User: What is the target, and where does this nanobody sit on it?

Target sequence: MDQKAMVEEEIITLLKEGSLTSTEIMEKVIRKGIDATAEDIRQVLADMVREGKVNKKVDYDKKKFIFYLNVES

Starting nanobody: QVQLQESGGGLVQPGGSLRLSCAASGDIFSITSTGWYRQSPGKQRELVATIINDRYILHVYSVKGRFTISRENAKNAWYLQMNSLKPEDTGVYYCHARDRAYEHSWGQGTQVTVSS

Backbone model:
């Protein structure tokens, strides 16, 4: 089982419920017990953005990027 | 390495349908994500639909309910069924694959033209 595949699937599950910051995504993936480093999670998220599955935008109130799905089931 | 070839493009009237096919060869069992992208004149290539880990079938909002991506059980082909076509769907459609090592493969593209 590829750990990056498990991370990608979990990020999809999380973002179906709404937008999250990268920190929130990392925290929730780690709490799920997926054996991935913070660096792996960042790389998977960045690839999902590059592939067009996830969009990011600046949340000026939080001074952070927030991430959301560009796709649906 | 994975080699991809699209087919099924063409000219169609608004409201019509087309079915695109992608044939894959090479190391096809290493593929973890398959998809379709399109590039309209003057725009960047954009995602249309994807299948992740043979489990998550996802479509961008603009094609949801009109387009359907599917993949053969043997993993050597996947398709894009396009219904209720609109002029804004006009563009070059590319099939795409990503493997376990996050290496990307692209087809040469097939033209879809929806005349108004």
């Amino acid at each position: 089982m590829d750990q990056k595949a498990m991370v990608e699937e979990e990020i999809i599950t999380l973002l179906k419920e709404g937008s999250l910051t990268s920190t929130e995504i990392m925290e929730k993936v780690i709490r799920k017990g997926i054996d991935a480093t913070a660096e792996d999670i960042r790389q998977v998220l960045a690839d999902m953005v590059r592939e067009g599955k996830v969009n990011k935008k600046v949340d000026y109130d939080k001074k952070k990027f927030i991430f959301y799905l560009n796709v649906e089931s | 390495q994975v080699q991809l070839q699209e087919s099924g493009g063409g000219l169609v009237q608004p409201g019509g349908s087309l079915r695109l096919s992608c044939a894959a060869s090479g190391d096809i069992f290493s593929i973890t994500s398959t998809g379709w992208y399109r590039q309209s004149p003057g725009k960047q290539r954009e995602l249309v639909a994807t299948i992740i880990n043979d489990r998550y079938i996802l479509h961008v909002y603009s094609v949801k309910g009109r387009f359907t991506i599917s993949r053969e059980n043997a993993k050597n082909a996947w398709y894009l069924q396009m219904n209720s076509l609109k002029p804004e769907d006009t563009g070059v459609y590319y099939c795409h694959a990503r493997d376990r090592a996050y290496e990307h493969s692209w087809g040469q593209g097939t033209q879809v033209t929806v005349s108004s």

Expert: It is an ArsR family transcriptional regulator from Sulfuracidifex metallicus. Its site combines helical residues, including Glu8, Glu9, Ile12 and Glu51, with loop residues such as Lys53 and the tail from Asn70 to Ser73. Numbering runs sequentially along each chain, without an antibody scheme. All structures and outcomes here are computed, with no experimental check.

User: The binder's Tyr102, in CDR3, rests against target Lys4 and Asp47. True or false: asparagine in its place improves predicted binding.

Expert: False, it is predicted to bind far worse. No reliable pose emerges, perhaps because a small amide cannot cover the surface the ring does.

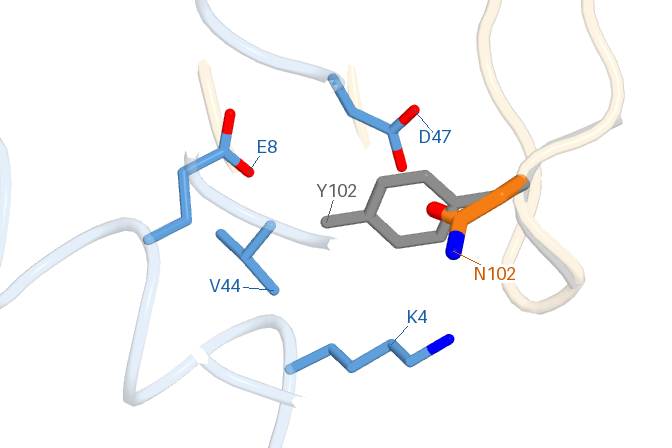
Asparagine (orange) in place of Tyr102 (gray), overlaid on the earlier pose, with target Lys4, Val44 and Asp47 in blue. Dashes in these pictures mark polar contacts in a single prediction; the text counts only contacts that most of the models share.

User: Binder Arg98 forms salt bridges with target Glu8 and Glu51, near the like charge of Lys53. Phenylalanine in its place: keep, cut or indifferent?

Expert: Cut; predicted binding falls sharply, and the pose becomes uncertain. Pairing with those glutamates probably outweighs any repulsion from the lysine.

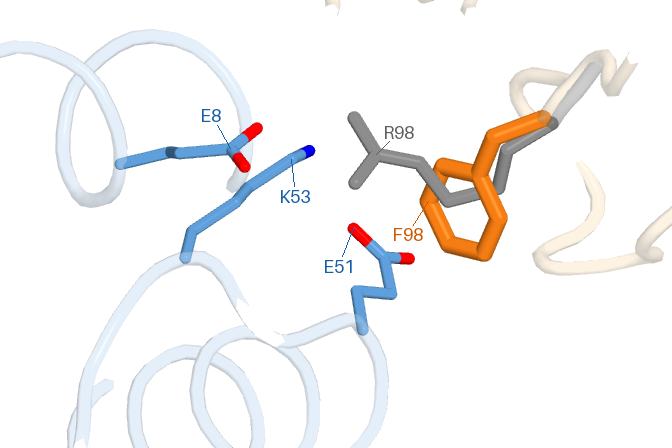
Phenylalanine in place of Arg98, overlaid beside target Glu8, Glu51 and Lys53.

User: Take isoleucine in place of both Leu58 and His104, with phenylalanine in place of Tyr102. On the target, the leucine contacts Val71 and Ser73, the histidine Glu51, and the tyrosine Lys4 and Asp47. Does this weaken the interaction?

Expert: Yes, greatly, in the prediction. The nanobody has no dependable placement, and the blame cannot be divided among the replacements.

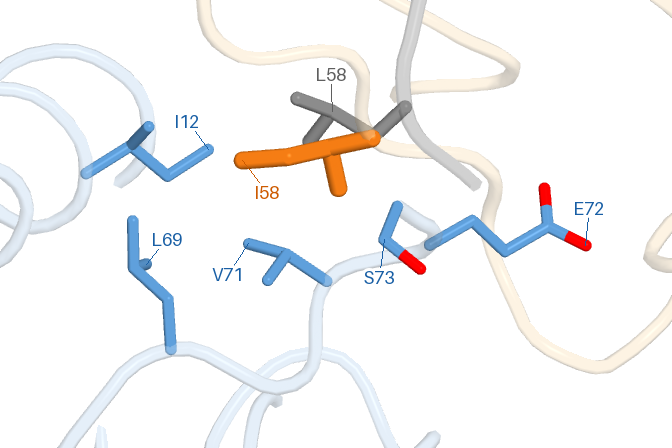
Isoleucine in place of Leu58, with target Ile12, Val71 and Ser73.

User: Next come glutamine in place of Tyr56, valine in place of Ile57 and proline in place of Arg100. The tyrosine lies against target Glu9 and Ile12, the isoleucine grazes Glu72 and Ser73, and the arginine grazes Asp2. True or false: this beats the running best.

Expert: False, it is expected to fall far behind, with no clear pose. Losing the ring may matter, though proline could also distort CDR3.

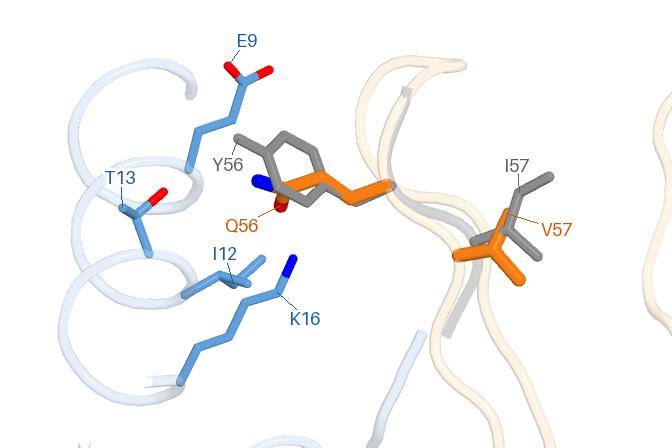
Glutamine and valine in place of Tyr56 and Ile57, overlaid beside target Glu9 and Ile12.

User: What is your call on arginine in place of Tyr56, leucine in place of Arg100 and phenylalanine in place of Tyr102? The originals meet target Glu9 and Ile12, Asp2 faintly, and Lys4 and Asp47, respectively.

Expert: Cut; modelled binding is much poorer. Contacts cannot be assigned confidently, and no replacement is isolated as the cause.

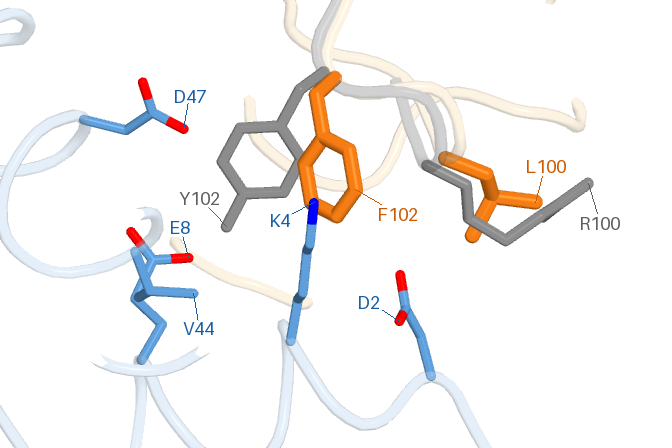
Phenylalanine and leucine in place of Tyr102 and Arg100, overlaid beside target Asp2, Lys4 and Asp47.

User: Consider serine in place of both Phe29 and Ala101, with glycine in place of Asn53. Only the asparagine has steady contact, hydrogen bonding to target Glu9. Does binding weaken?

Expert: Yes, predicted binding weakens. Glycine only brushes Glu9, and binder Tyr37 loses its packing against target Glu51, although binder Tyr56 gains a hydrogen bond to target Thr13. The missing amide plausibly contributes.

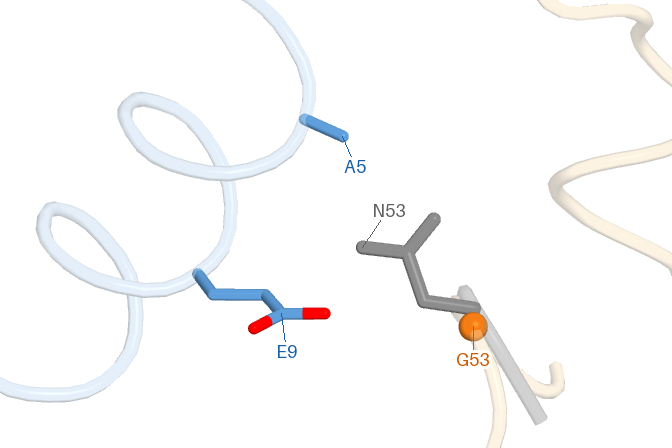
Glycine in place of Asn53, with target Ala5 and Glu9.

User: Binder Ile52, in CDR2, nestles against target Glu8 and Lys53. True or false: arginine in its place outperforms the running best.

Expert: False, it is predicted to do far worse, without a settled pose. Despite the nearby glutamate, arginine may be too long for this spot.

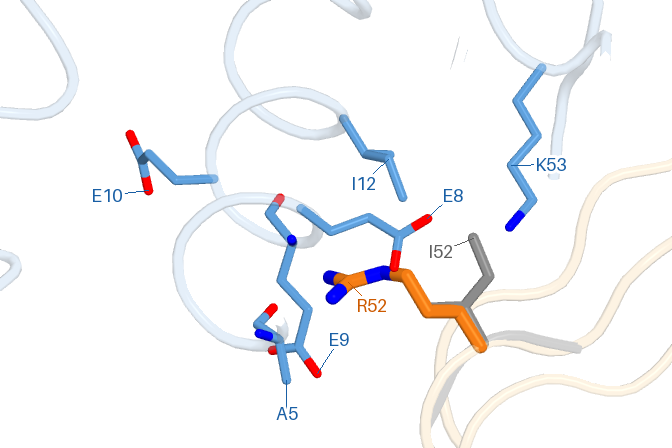
Arginine in place of Ile52, overlaid beside target Glu8, Ile12 and Lys53.

User: Now glycine in place of Asn53 alone, removing the amide that bonds to target Glu9. Keep, cut or indifferent?

Expert: Cut; computed binding drops steeply, leaving no trustworthy pose. The lost bond or a looser backbone may be responsible. Why the round with the added serines suffers less is unclear.

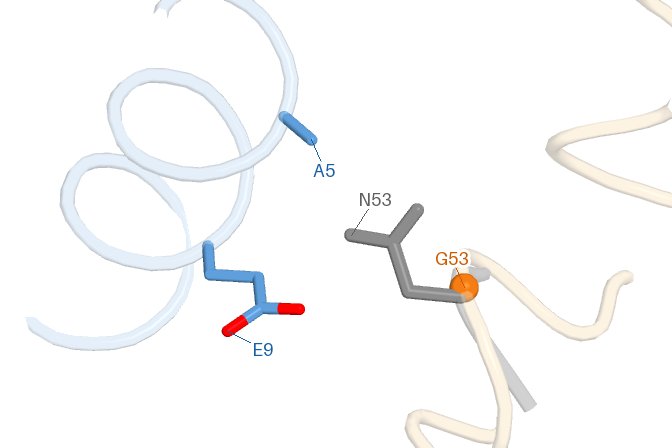
Glycine in place of Asn53, overlaid beside target Ala5 and Glu9.

User: Does arginine in place of Leu58, which leans on target Val71 and Ser73, weaken the interaction?

Expert: Yes, the modelled interaction is far weaker and its geometry uncertain. A long, charged side chain probably suits the valine less than leucine does.

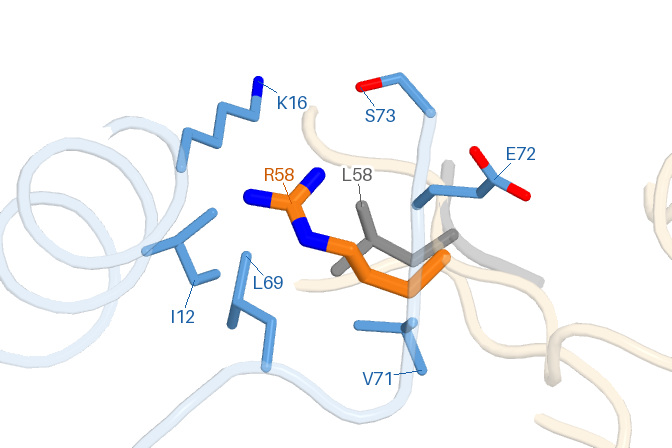
Arginine in place of Leu58, overlaid beside target Lys16, Val71 and Ser73.

User: True or false: glutamate in place of Ile52, against target Glu8 and Lys53, improves on the running best.

Expert: False, predicted binding is much worse, with no convincing pose. Glutamate might pair with the lysine, but likely repels Glu8 and sacrifices nonpolar packing.

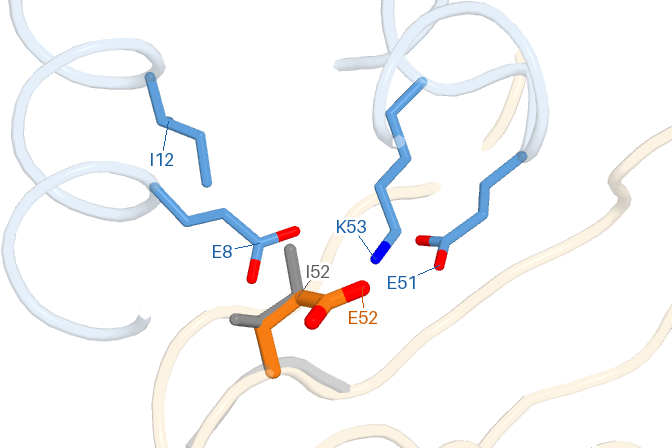
Glutamate in place of Ile52, overlaid beside target Glu8, Glu51 and Lys53.

User: Your call on glutamate in place of Tyr56, whose ring covers target Glu9 and Ile12?

Expert: Cut; expected binding worsens greatly and the placement is unresolved. Trading a broad ring for negative charge beside Glu9 is the likely problem.

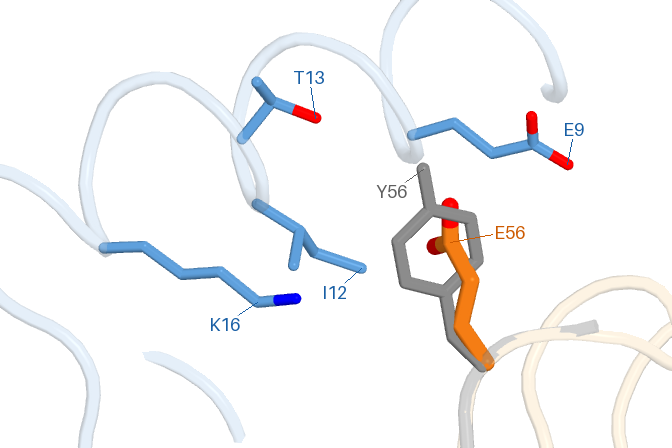
Glutamate in place of Tyr56, overlaid beside target Glu9, Ile12 and Lys16.

User: Does lysine in place of Ile52 weaken binding where the isoleucine meets target Glu8 and Lys53?

Expert: Yes, severely, by prediction, and no firm pose appears. Both charges fare badly here, suggesting that compact, nonpolar shape matters more than charge pairing.

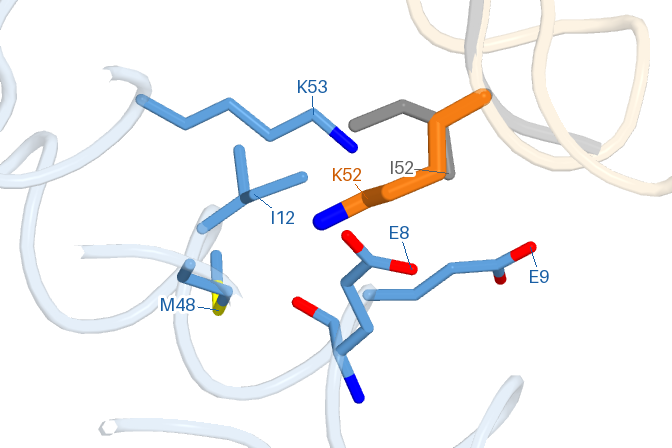
Lysine in place of Ile52, overlaid beside target Glu8, Ile12 and Lys53.

User: True or false: lysine in place of Tyr102, next to target Lys4 and Asp47, outperforms the running best.

Expert: False, its computed binding is far poorer, with no reliable contacts. Any attraction to Asp47 apparently cannot offset losing the ring and approaching another lysine.

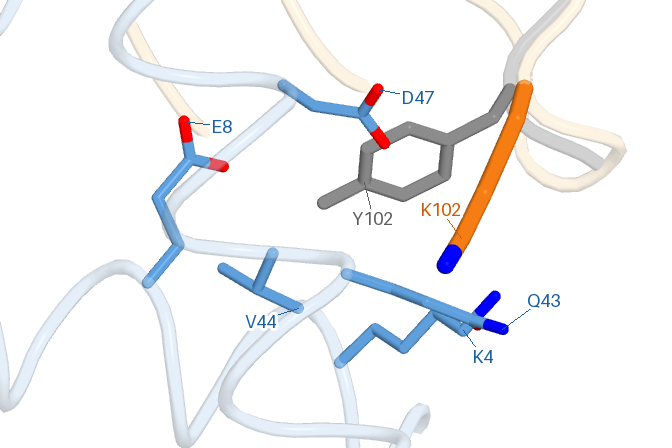
Lysine in place of Tyr102, overlaid beside target Lys4, Val44 and Asp47.

User: Aspartate in place of Tyr56, which sits on target Glu9 and Ile12: keep, cut or indifferent?

Expert: Cut; predicted binding declines heavily and the pose is doubtful. Like glutamate, aspartate probably repels Glu9, while offering Ile12 even less surface.

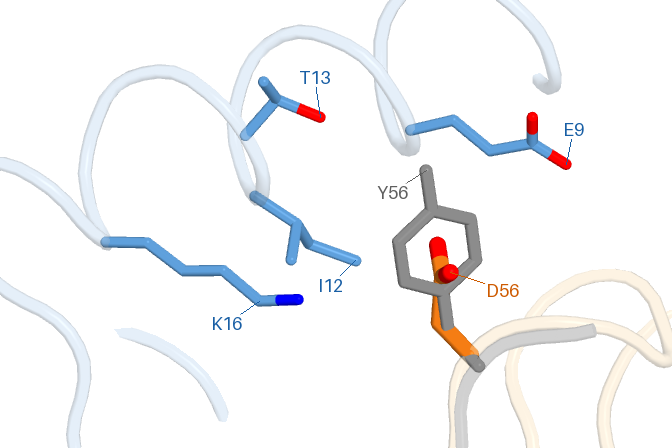
Aspartate in place of Tyr56, overlaid beside target Glu9, Ile12 and Lys16.

User: Take phenylalanine in place of both Tyr56 and Arg100, with leucine in place of Ile57. The tyrosine contacts target Glu9 and Ile12, the arginine skims Asp2, and the isoleucine skims Glu72 and Ser73. Does binding weaken?

Expert: Yes, by a large predicted margin. Binder Phe56 preserves the ring's contacts, but Leu57 and Phe100 make no steady ones, and Tyr37 stops packing against target Glu51. The lost hydroxyl may matter, though this round cannot establish that.

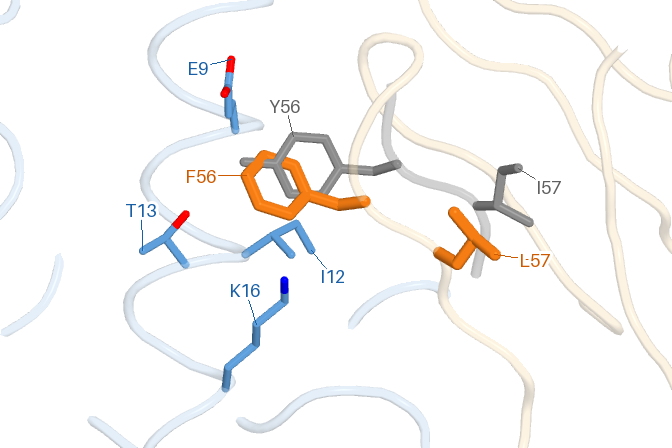
Phenylalanine and leucine in place of Tyr56 and Ile57, with target Glu9, Ile12 and Lys16.

User: True or false: isoleucine in place of Tyr102, against target Lys4 and Asp47, beats the running best.

Expert: False, it is modelled as far worse and lacks a dependable pose. Hydrophobicity alone seems insufficient here.

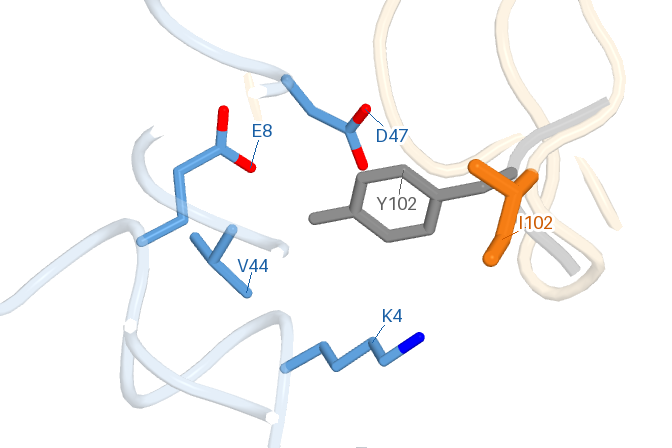
Isoleucine in place of Tyr102, overlaid beside target Lys4, Val44 and Asp47.

User: What is the call on leucine in place of Ile31, a CDR1 residue without steady target contact?

Expert: Keep; predicted binding improves, making this the running best. Leucine has no steady contact either, and binder Thr50 loses its packing against target Lys53, so the contacts do not explain the gain.

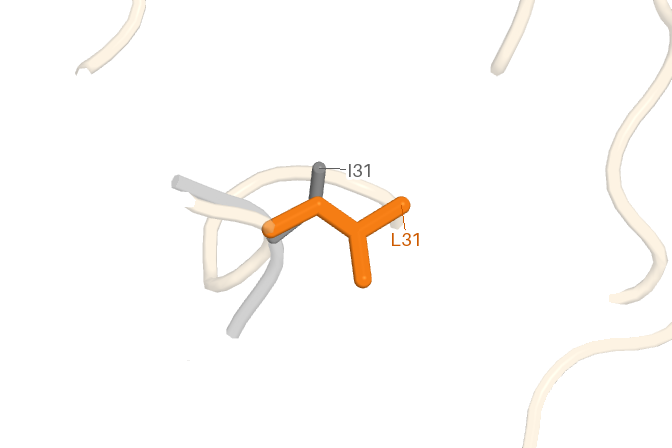
Leucine in place of Ile31, with no target residue near enough to draw.

User: On that design, does lysine in place of Arg55, which forms a salt bridge with target Glu9, weaken the interaction?

Expert: Yes, the predicted interaction weakens, so arginine stays. Lysine retains the bridge; arginine's broader charged group may simply fit it better.

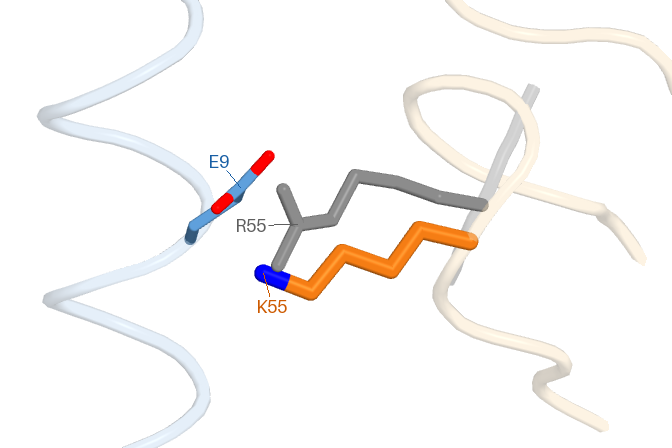
Lysine in place of Arg55, with target Glu9.

User: Consider serine in place of Phe29, alanine in place of Ile57 and tryptophan in place of Tyr102. The phenylalanine has no steady contact, the isoleucine brushes target Glu72 and Ser73, and the tyrosine meets Lys4 and Asp47. True or false: this outperforms the running best.

Expert: True, it is predicted to bind better, and all three carry forward. Binder Trp102 lies against target Lys4 and Val44, while binder Ala57 still brushes the tail and Ser29 has no steady contact. The larger ring reaching a nonpolar valine may help, but its share is not isolated.

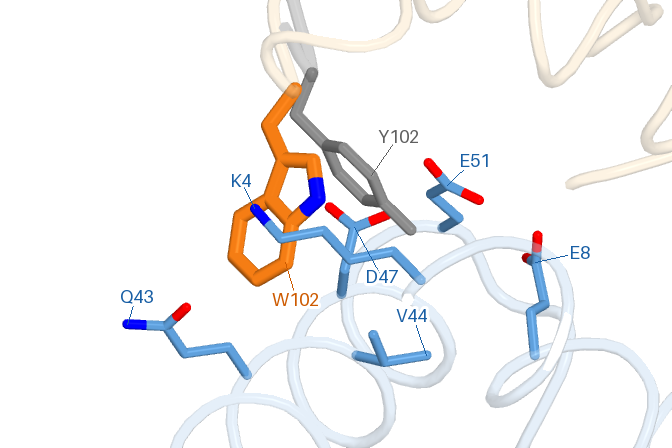
Tryptophan in place of Tyr102, with target Lys4, Val44 and Asp47.

User: Which design is best overall?

Expert: The one with serine in place of Phe29, leucine in place of Ile31, alanine in place of Ile57 and tryptophan in place of Tyr102. It is predicted to bind far better than the start, with a confidently modelled interface.

Final sequence: QVQLQESGGGLVQPGGSLRLSCAASGDISSLTSTGWYRQSPGKQRELVATIINDRYALHVYSVKGRFTISRENAKNAWYLQMNSLKPEDTGVYYCHARDRAWEHSWGQGTQVTVSS

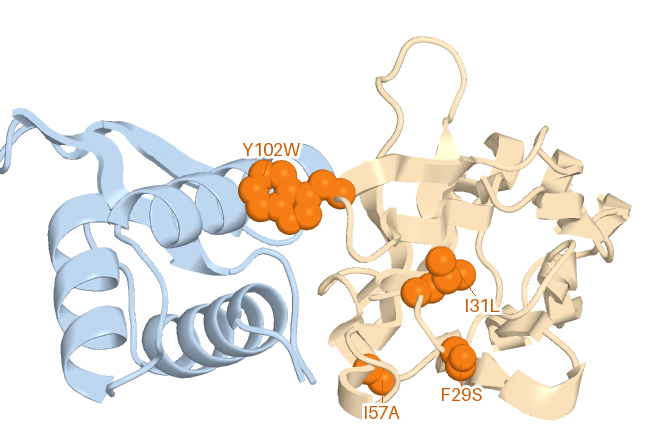
The final complex, with the target pale blue, the binder pale orange and the changed side chains as orange spheres.

User: What does this target want from a binder?

Expert: The predictions favor arginines facing its helical glutamates: binder Arg98 for target Glu8 and Glu51, and binder Arg55, alongside the Asn53 amide, for target Glu9. They favor aliphatic side chains at binder positions 52 and 58, against target Glu8 and Val71. Large aromatics suit positions 56 and 102: in the final model, the tyrosine covers target Ile12 and hydrogen bonds to Lys16, while the tryptophan meets target Lys4 and Val44.

Binder His59, Tyr61 and Lys64 hold the target's tail, and binder Tyr37, Leu47 and His104 cover the target stretch from Glu51 to Lys53, though none is varied alone.

The predictions argue against charge at binder position 52, acids at 56, glycine at 53, lysine at 55, arginine at 58, phenylalanine at 98 and nonaromatic residues at 102. Even on this highly charged surface, they favor preserving packing over adding charge.